# Redesigning a nanobody against a putative lyase: a worked example

The target is a putative lyase from *Methanobrevibacter woesei*, and the binder is a nanobody; each chain is numbered sequentially from its first residue.

Target sequence: METIIYSTLQFNIMNIRYTTIIVNDMEESVNFYKEVFGFEVEKELNMPDKQIKFLTGENGSGVELIKEEDTEIGLNAIAVSVDDVEKAIEEIKSKIPTVEVQIVDVPNGKLGFVSDPNGVTIAISQK

Starting binder sequence: QVQLQESGGGLVQAGGSLRLSCAASGITISWSDVAWYRQTPGKQRERIAIIVLGKPPKYVDSVKGRFTISRDDAKNTMYLQMNSLIPEDTAVYYCNLKLPGFSLGGDFWGRGTQVTVSS

Modelled complex:
């Protein structure tokens, strides 16, 4: 705790964990990231109405690919992981007091949401 | 705690209309895609209407022109106007919210409301 005791009381390490992309064709999209960037499938979830695959590189960051009918193809969200969701939201609000944010309780803890100036959704979750 | 509560279901004669409502609490719907699904016994849920945030509504062919999905973000409520109902529309209807970055928290679902269309 030596470095943070005097200057950065709100230190909160934030990392981009995944970029969420709605895809048109799951197999084609998976092959693209594997062949072009050397990502590997880390996890898969199959539901009646959608398929989800996580592909990651060496550092554990990557893409979340979602195939779901009648959705907007392309960038869906940027997932940022933080040490503490509530603290991260408070820091964001202190820097931009007019920003709209949302914290939602989910089975695995809390999620935060904020929009960037371009309307991109940033999903905030605990590491 | 997030809760979605449907209302407005019931029994209606063929050719009639119903308006379903879905009120959300514990979450603000203005950030979400909103959708209506329906399910008949023994079949998977079918998404029949969706509003992707910031985009025009989309419908499956079987309801296009008869059903209208809408949202009122100020009231934190979504709606399904159902006109020209036919017996094949008999099902349990569910509202659904889809958060961006879906895998982080998943979708939210209402408990469902029965719609029964008699001939």
């Amino acid at each position: 705790m030596e470095t943070i005791i005097y200057s950065t009381l709100q230190f909160n390490i934030m990392n981009i964990r995944y970029t969420t992309i709605i895809v048109n064709d799951m197999e084609e999209s998976v092959n693209f990231y594997k062949e072009v960037f050397g990502f590997e499938v880390e996890k898969e979830l199959n539901m009646p109405d959608k398929q989800i695959k996580f592909l990651t590189g060496e550092n554990g960051s990557g893409v979340e690919l979602i195939k779901e009918e009648d959705t907007e193809i392309g960038l869906n969200a940027i997932a940022v992981s933080v040490d503490d969701v509530e603290k991260a939201i408070e820091e964001i609000k202190s820097k931009i007091p007019t920003v709209e944010v949302q914290i939602v309780d989910v089975p695995n803890g809390k999620l935060g949401f904020v929009s960037d100036p371009n309307g991109v959704t940033i999903a905030i979750s605990q590491k | 705690q997030v809760q979605l509560q449907e209302s407005g279901g019931g029994l209606v004669q063929a050719g009639g209309s119903l308006r379903l409502s879905c009120a959300a609490s514990g979450i603000t719907i203005s950030w979400s895609d909103v959708a209506w699904y329906r399910q008949t016994p023994g079949k998977q849920r079918e998404r029949i209407a969706i509003i992707v945030l910031g985009k025009p509504p989309k419908y499956v062919d079987s309801v296009k022109g008869r059903f209208t999905i809408s949202r009122d973000d100020a009231k934190n409520t979504m709606y399904l106007q159902m006109n020209s109902l036919i017996p094949e529309d008999t099902a349990v209807y569910y509202c659904n919210l889809k958060l961006p970055g879906f895998s982080l928290g998943g979708d939210f679902w209402g408990r469902g409301t029965q719609v029964t269309v008699s001939s």

Structures and outcomes alike are computed, not measured: the effect of each sequence change was inferred from how a structure prediction model scored the interface.

## 1. K55P and F102L

The first candidate carried two mutations. In CDR2, K55P replaced a lysine that packed on the target's Glu72 and formed a salt bridge with it. In CDR3, F102L replaced a phenylalanine lying against target residues Met47, Lys50 and Ile52.

Computed binding went down, and the parent sequence stayed as it was. The model did not settle on a reliable arrangement for the new complex, so no new contacts can be described. Proline cannot supply the charge that paired with Glu72, and leucine has no aromatic ring; either change may have contributed.

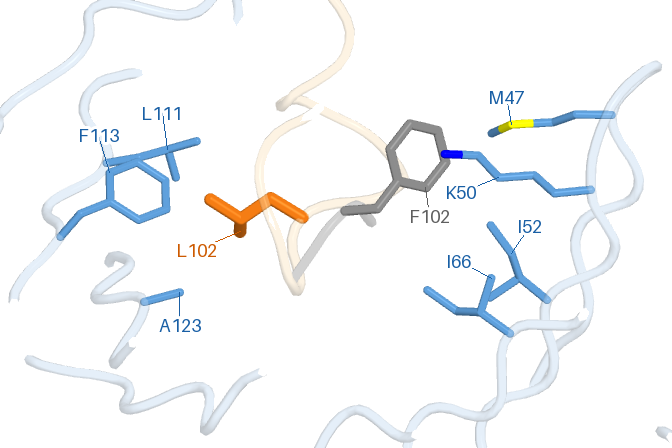
Close-up of F102L near target residues Met47, Lys50, Ile52 and Phe113, with the old side chain in gray, the new one in orange and the target's residues in blue. Here and below, any dashes link polar atoms that lie close in one sampled model; the text counts only contacts that most of the models share.

## 2. T28S and W31I

Both mutations fell in CDR1. Thr28 made a hydrogen bond through its backbone to the target's Gln102. Trp31 packed on a broad patch of the target: Glu100, Val101, Phe113 and Val114. T28S kept a small hydroxyl side chain, while W31I exchanged a large aromatic one for a smaller aliphatic one.

This candidate also scored below its parent: computed binding went down, and neither mutation was kept. The predicted placement was again too uncertain to read contacts from. The loss of tryptophan's large surface is a plausible cause, but the pair was not separated.

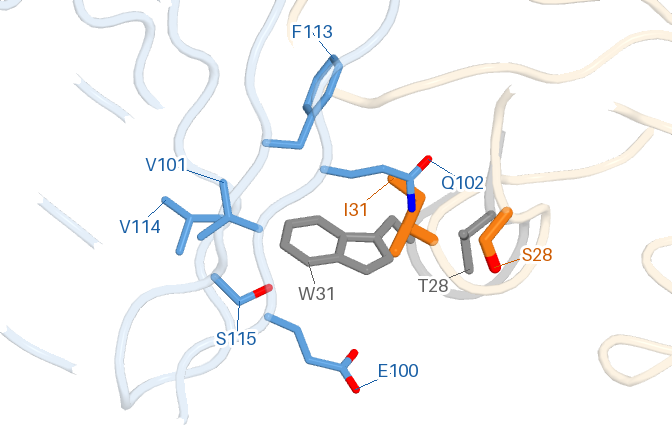
Close-up of T28S and W31I beside target residues Glu100, Val101, Gln102, Phe113 and Val114.

## 3. V52W and F108Y

Val52, in CDR2, lay only lightly against the target's Asp70, Thr71 and Glu72. Phe108, late in CDR3, packed on the target's Val106. V52W introduced a much larger aromatic side chain, and F108Y added a hydroxyl to an aromatic ring.

Computed binding went down, leaving the parent sequence unchanged. With no dependable pose, the new contacts are unknown. Tryptophan's bulk may have been hard to fit beside the polar residues near position 52, though F108Y could equally have played a part.

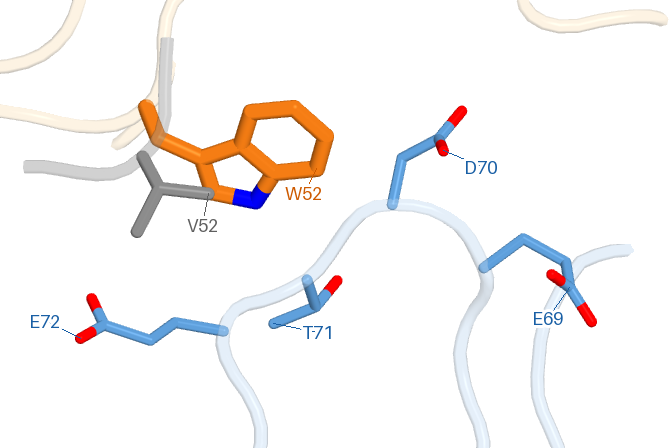
Close-up of V52W near target residues Glu69, Asp70, Thr71 and Glu72.

## 4. K58T and G105I

Lys58, in CDR2, came only marginally near the target's Asp70. Gly105, in CDR3, had slight contact with the target's Val106 and Leu111. K58T removed a positive charge, and G105I put a branched hydrophobic side chain where there had been none.

The result was another fall in computed binding, and both mutations were dropped. The model gave no trustworthy position for either new residue. Losing a positive charge close to an aspartate may have hurt, but the contacts cannot settle the matter.

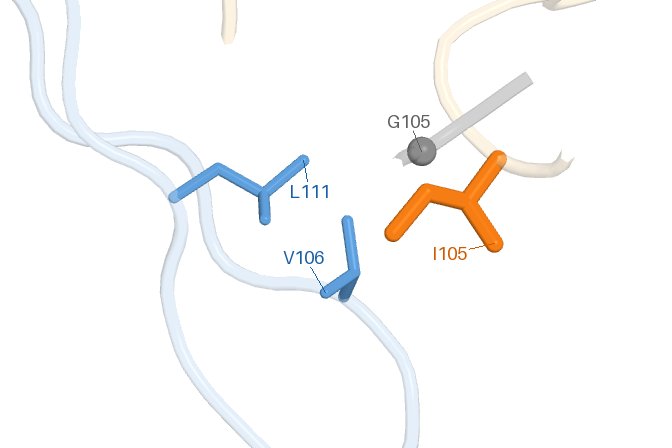
Close-up of G105I facing target residues Val106 and Leu111.

## 5. T28D and S103W

Thr28 still held its backbone hydrogen bond to the target's Gln102. Ser103, in CDR3, packed on the target's Phe54 and hydrogen-bonded to Glu64, through its backbone among other contacts. T28D brought in a negative charge; S103W replaced a small polar side chain with a large aromatic one.

Computed binding went up, and both mutations were carried into a new parent sequence. Asp28 kept the backbone bond to Gln102. Trp103 packed on the target's Tyr18, Phe54, Ala79, Ala123 and Ser125 while keeping a backbone hydrogen bond to Glu64. The larger, mostly nonpolar contact at position 103 is a likely contributor, although T28D was not tested apart from it.

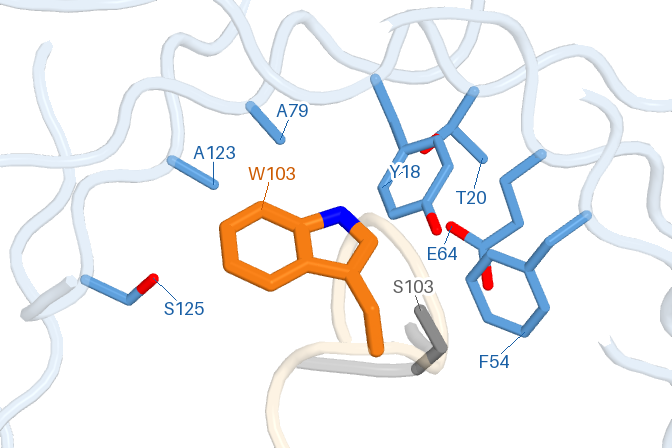
Close-up of S103W among target residues Tyr18, Phe54, Glu64, Ala79 and Ala123.

## 6. I50L and L99K

In the new parent, Ile50 of CDR2 lightly contacted the target's Asp70 and Thr71, and Leu99 of CDR3 packed on the target's Phe113. I50L was a change of shape alone; L99K put a charged side chain against an aromatic ring.

Computed binding went down, so Ile50 and Leu99 remained. Lys99 still packed on Phe113, and the neighboring Lys98 gained a salt bridge with the target's Asp49, while Val52 lost its packing on Thr71. A charged group in a nonpolar contact may have been costly, but I50L came with it.

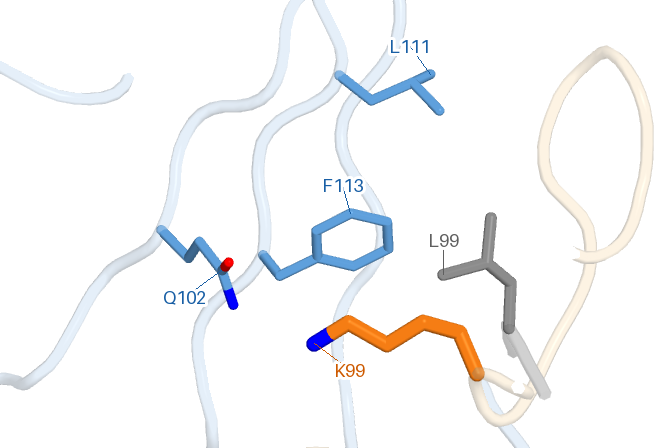
Close-up of L99K beside target residues Gln102, Leu111 and Phe113.

## 7. V52T and F102Y

Val52 packed on the target's Thr71. Phe102 packed on the target's Leu45, Met47 and Ile52, and its backbone hydrogen-bonded to Glu64. Both mutations added a hydroxyl: V52T to a small side chain, F102Y to an aromatic one.

Computed binding went down by a large margin, and the parent sequence was retained. Thr52 kept only faint contact with Glu72. Tyr102 preserved the backbone bond to Glu64 but packed on Ile52 alone, and the binder's Gln44 lost its contact with the target's Pro48. Added polarity may suit the greasy surroundings of position 102 poorly.

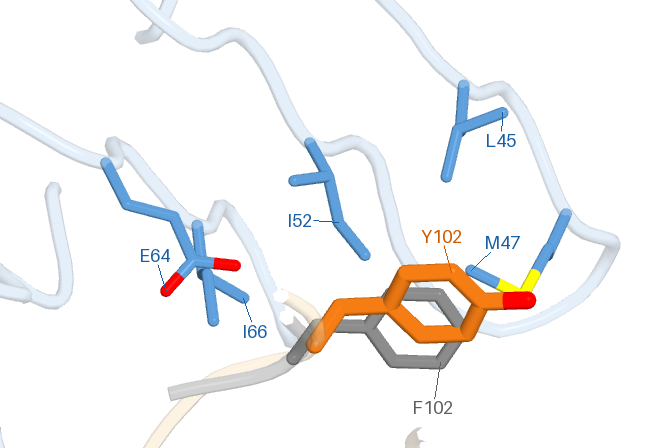
Close-up of F102Y near target residues Leu45, Met47, Ile52 and Glu64.

## 8. V52G and G101A

V52G removed the side chain that packed on the target's Thr71. G101A added a methyl group at a CDR3 glycine whose backbone hydrogen-bonded to the target's Asn76.

Computed binding went down, and neither mutation was adopted. The whole pose shifted. Gly52 had no lasting contact, and Ala101 merely grazed Ala123, without the bond to Asn76. Trp103 gained packing on Leu45, but the salt bridges from Lys55 to Glu72 and from Lys98 to Glu68 disappeared. Lost charge pairing fits the decline, though which mutation moved the pose is unclear.

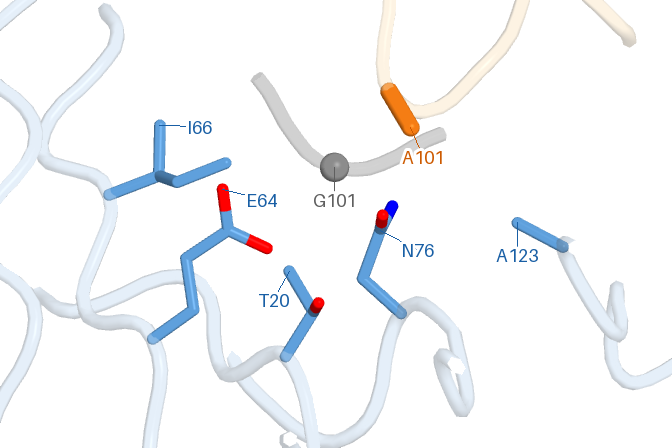
Close-up of G101A near target residues Glu64, Ile66, Asn76 and Ala123.

## 9. W31R and L99M

Trp31 packed on the target's Glu100, Val101, Gln102, Phe113 and Val114, and Leu99 packed on Phe113. W31R exchanged an aromatic side chain for a long, positively charged one; L99M kept position 99 nonpolar.

Computed binding went up, and the parent sequence now included Arg31 and Met99. Arg31 gave up the broad packing for a hydrogen bond to the target's Ser115, while Met99 stayed on Phe113. Lys98 gained a salt bridge with Asp49, and Val52 lost its packing on Thr71. A positive charge near Glu100 may have been favorable, but the two mutations were not separated.

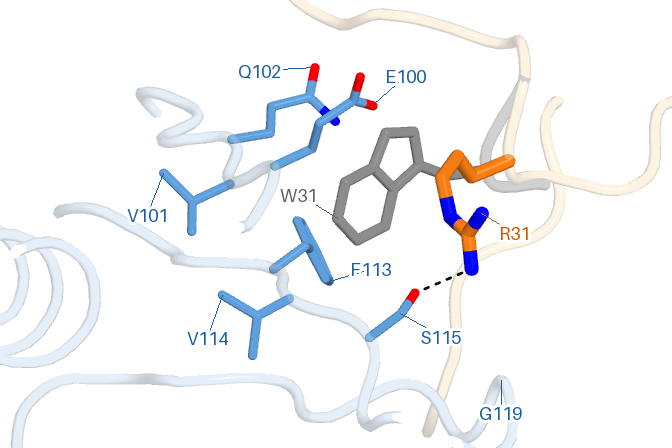
Close-up of W31R near target residues Glu100, Val101, Phe113, Val114 and Ser115.

## 10. V52L and D107N

Val52 again touched the target's Asp70, Thr71 and Glu72 only lightly. Asp107, near the end of CDR3, formed a salt bridge with the target's Lys50. V52L lengthened a nonpolar side chain; D107N removed a negative charge while nearly preserving size.

Computed binding fell a long way, and the parent sequence stood. Leu52 made the same light contacts as valine. Asn107 barely reached Lys50, the salt bridge was gone, and Pro100 lost its packing on Phe113. The missing charge pair is the more visible change and a likely cause.

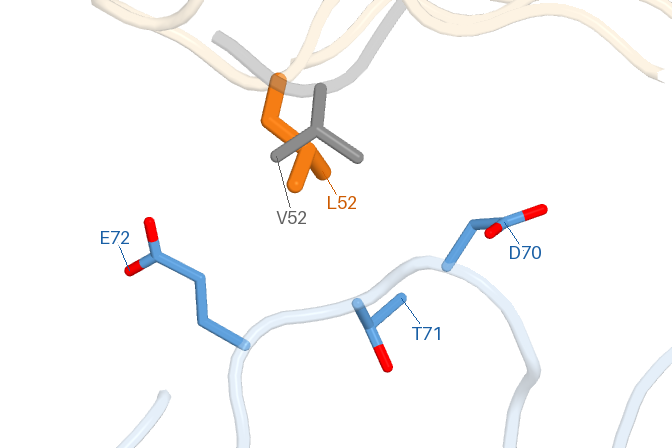
Close-up of V52L beside target residues Asp70, Thr71 and Glu72.

## 11. F102Y and D107G

Phe102 packed on the target's Leu45, Met47 and Ile52, with a backbone hydrogen bond to Glu64, and Asp107 paired with Lys50. F102Y added a hydroxyl; D107G removed a charged side chain altogether.

The drop in computed binding was large, and both original residues were kept. Tyr102 had only weak contact with Glu64 and Ile66, and Gly107 had none that lasted. Lys98 also lost its salt bridge with Asp49, despite new packing by Val2 on Val104 and by Arg47 on Asp49. Lost nonpolar packing and lost charge pairing both fit the result.

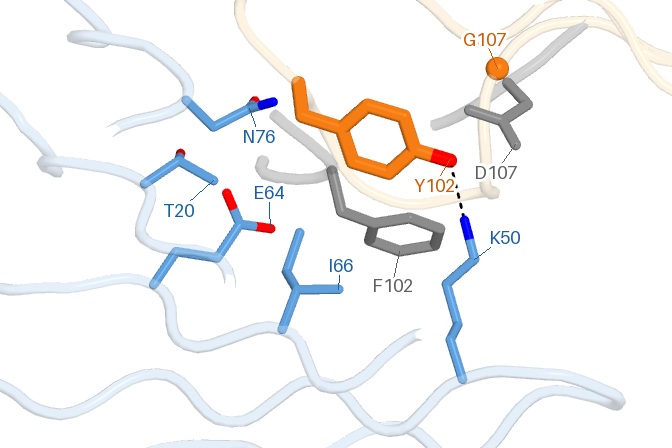
Close-up of F102Y and D107G near target residues Lys50, Glu64, Ile66 and Asn76, with the old binder laid onto the new pose.

## 12. V52R and D107E

V52R placed a long positive side chain in the lightly touching CDR2 position, near the target's Asp70 and Glu72. D107E lengthened the acid paired with Lys50 but kept its charge.

Computed binding went down, so neither mutation entered the parent sequence. Yet Arg52 formed a salt bridge with Glu68, hydrogen bonds to Thr71 and to the backbones of Glu69 and Asp70, and packing on Thr71. Glu107 kept the salt bridge with Lys50. Elsewhere, Lys98 lost its salt bridge with Glu68, and Pro100 exchanged Phe113 for Asn76. These contacts do not clearly explain the decline.

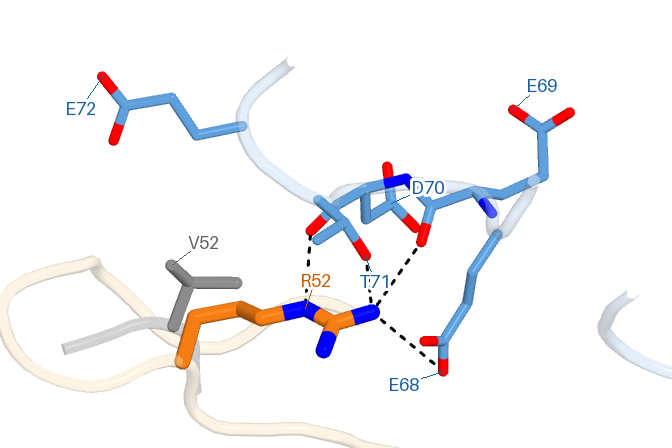
Close-up of V52R among target residues Glu68, Glu69, Asp70, Thr71 and Glu72.

## 13. W103S and G105H

Trp103 packed on the target's Tyr18, Phe54 and Ala79 and kept its backbone bond to Glu64. Gly105 had no steady contact. W103S restored the starting residue at that position, while G105H introduced an aromatic ring.

Computed binding went up, and Ser103 and His105 joined the parent sequence. Ser103 packed on Ile52 and hydrogen-bonded to Glu64; His105 packed on Val106 and Leu111. Phe102 and Ile27 gained contacts with Leu111 and Phe113 respectively, although Lys58 lost a salt bridge with Asp70. The new packing by histidine may have offset the loss of tryptophan's surface.

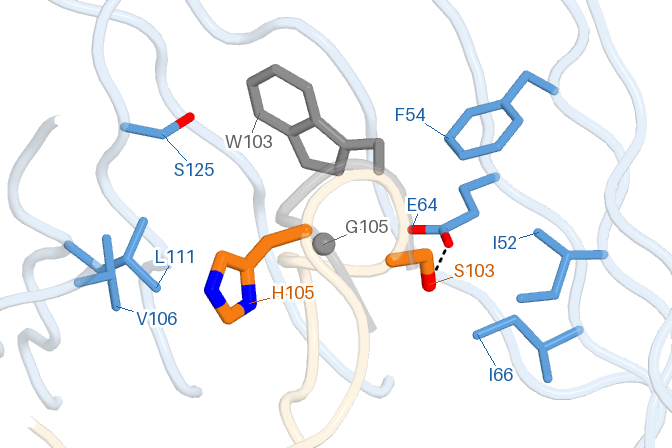
Close-up of W103S and G105H near target residues Ile52, Phe54, Glu64, Val106 and Leu111.

## 14. K55R and P100V

Lys55 made only slight contact with the target's Glu72, and Pro100 packed on Thr121. K55R preserved the positive charge, and P100V substituted one nonpolar residue for another.

Computed binding went down sharply, and the parent sequence was unchanged. On paper the contacts looked favorable: Arg55 formed a salt bridge with Glu72, and Val100 packed on both Asn76 and Thr121. Ile27 lost its packing on Phe113, but that alone does not account convincingly for so large a fall.

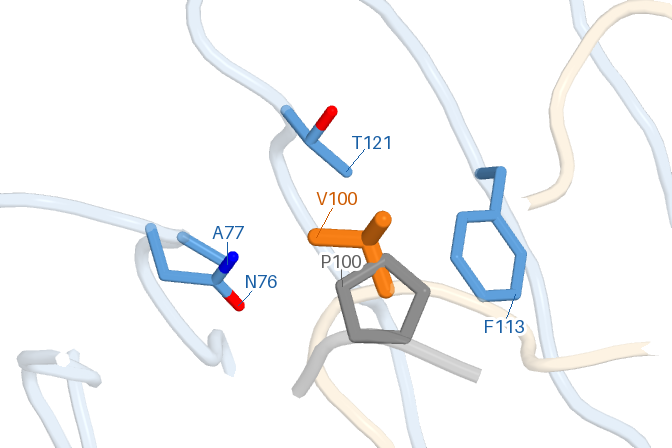
Close-up of P100V near target residues Asn76, Ala77, Phe113 and Thr121.

## 15. S103A and D107N

Ser103 packed on the target's Ile52 and hydrogen-bonded to Glu64, while Asp107 held its salt bridge with Lys50. S103A removed a hydroxyl, and D107N removed a charge.

Computed binding went down by a large margin, and both mutations were rejected. Ala103 kept the packing on Ile52 and bonded to Glu64 through its backbone. Asn107 barely touched Lys50. Leu104 moved its packing from Phe54 to Leu45, and Ile27 lost Phe113. The broken charge pair is a reasonable explanation, with S103A a possible contributor.

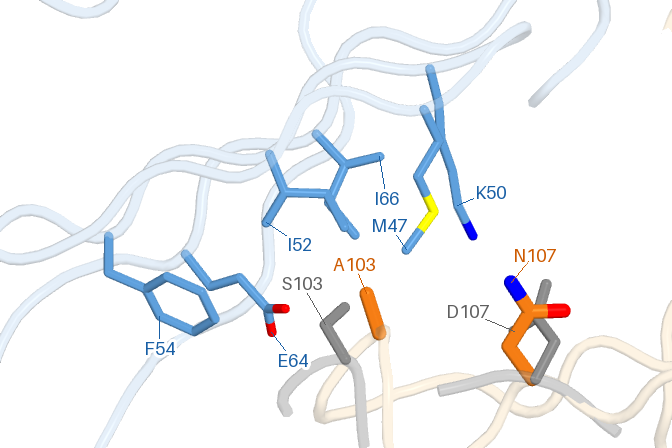
Close-up of S103A and D107N near target residues Met47, Lys50, Ile52, Phe54 and Glu64.

## The final sequence

The best design was the parent sequence set in the thirteenth trial. It differed from the start by T28D, W31R, L99M and G105H, with Ser103 back in place, and its computed binding was far above that of the starting binder.

Final binder sequence: QVQLQESGGGLVQAGGSLRLSCAASGIDISRSDVAWYRQTPGKQRERIAIIVLGKPPKYVDSVKGRFTISRDDAKNTMYLQMNSLIPEDTAVYYCNLKMPGFSLHGDFWGRGTQVTVSS

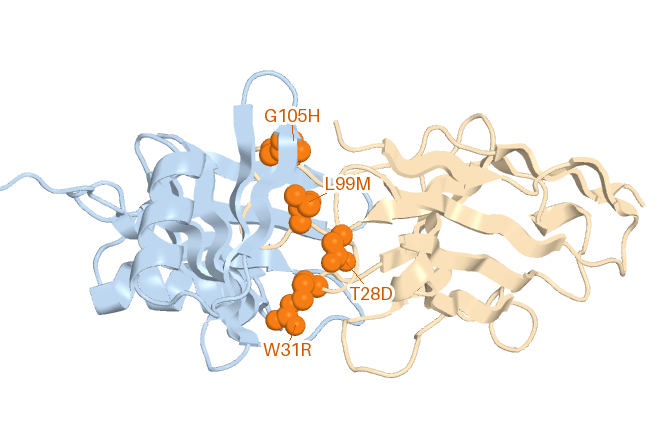
The whole final complex, with the target in pale blue, the binder in pale orange and the side chains that differ from the start as orange spheres.

## What this target wants from a binder

The predictions favor a CDR3 that combines nonpolar packing with well-placed charge. Position 102 favors phenylalanine: leucine and tyrosine both appeared only in candidates that fell. Position 99 favors a nonpolar side chain against the target's Phe113, with methionine in the final design and lysine in a losing pair. Position 105 tolerated histidine, which packed on Val106 and Leu111; isoleucine did not succeed in its pairing.

Position 107 favors an acid facing the target's Lys50. The three candidates that removed its charge all fell far; glutamate kept the salt bridge, yet its candidate still declined, so aspartate remains the safer choice. At position 103, serine and tryptophan each appeared in an improved candidate, so neither is uniquely required.

Around the target's acidic residues, positive side chains are favored: the final model pairs Arg31 with Glu100, Arg47 with Glu68 and Asp70, and Lys98 with Asp49 and Glu68. More charge is not automatically better, however, as V52R showed. Valine at position 52 outlasted five replacements, and Pro100 and Gly101 are also best left alone, though every one of those tests included a second mutation. The main things to avoid are losing the charge at 107 and disturbing the aromatic packing at 102.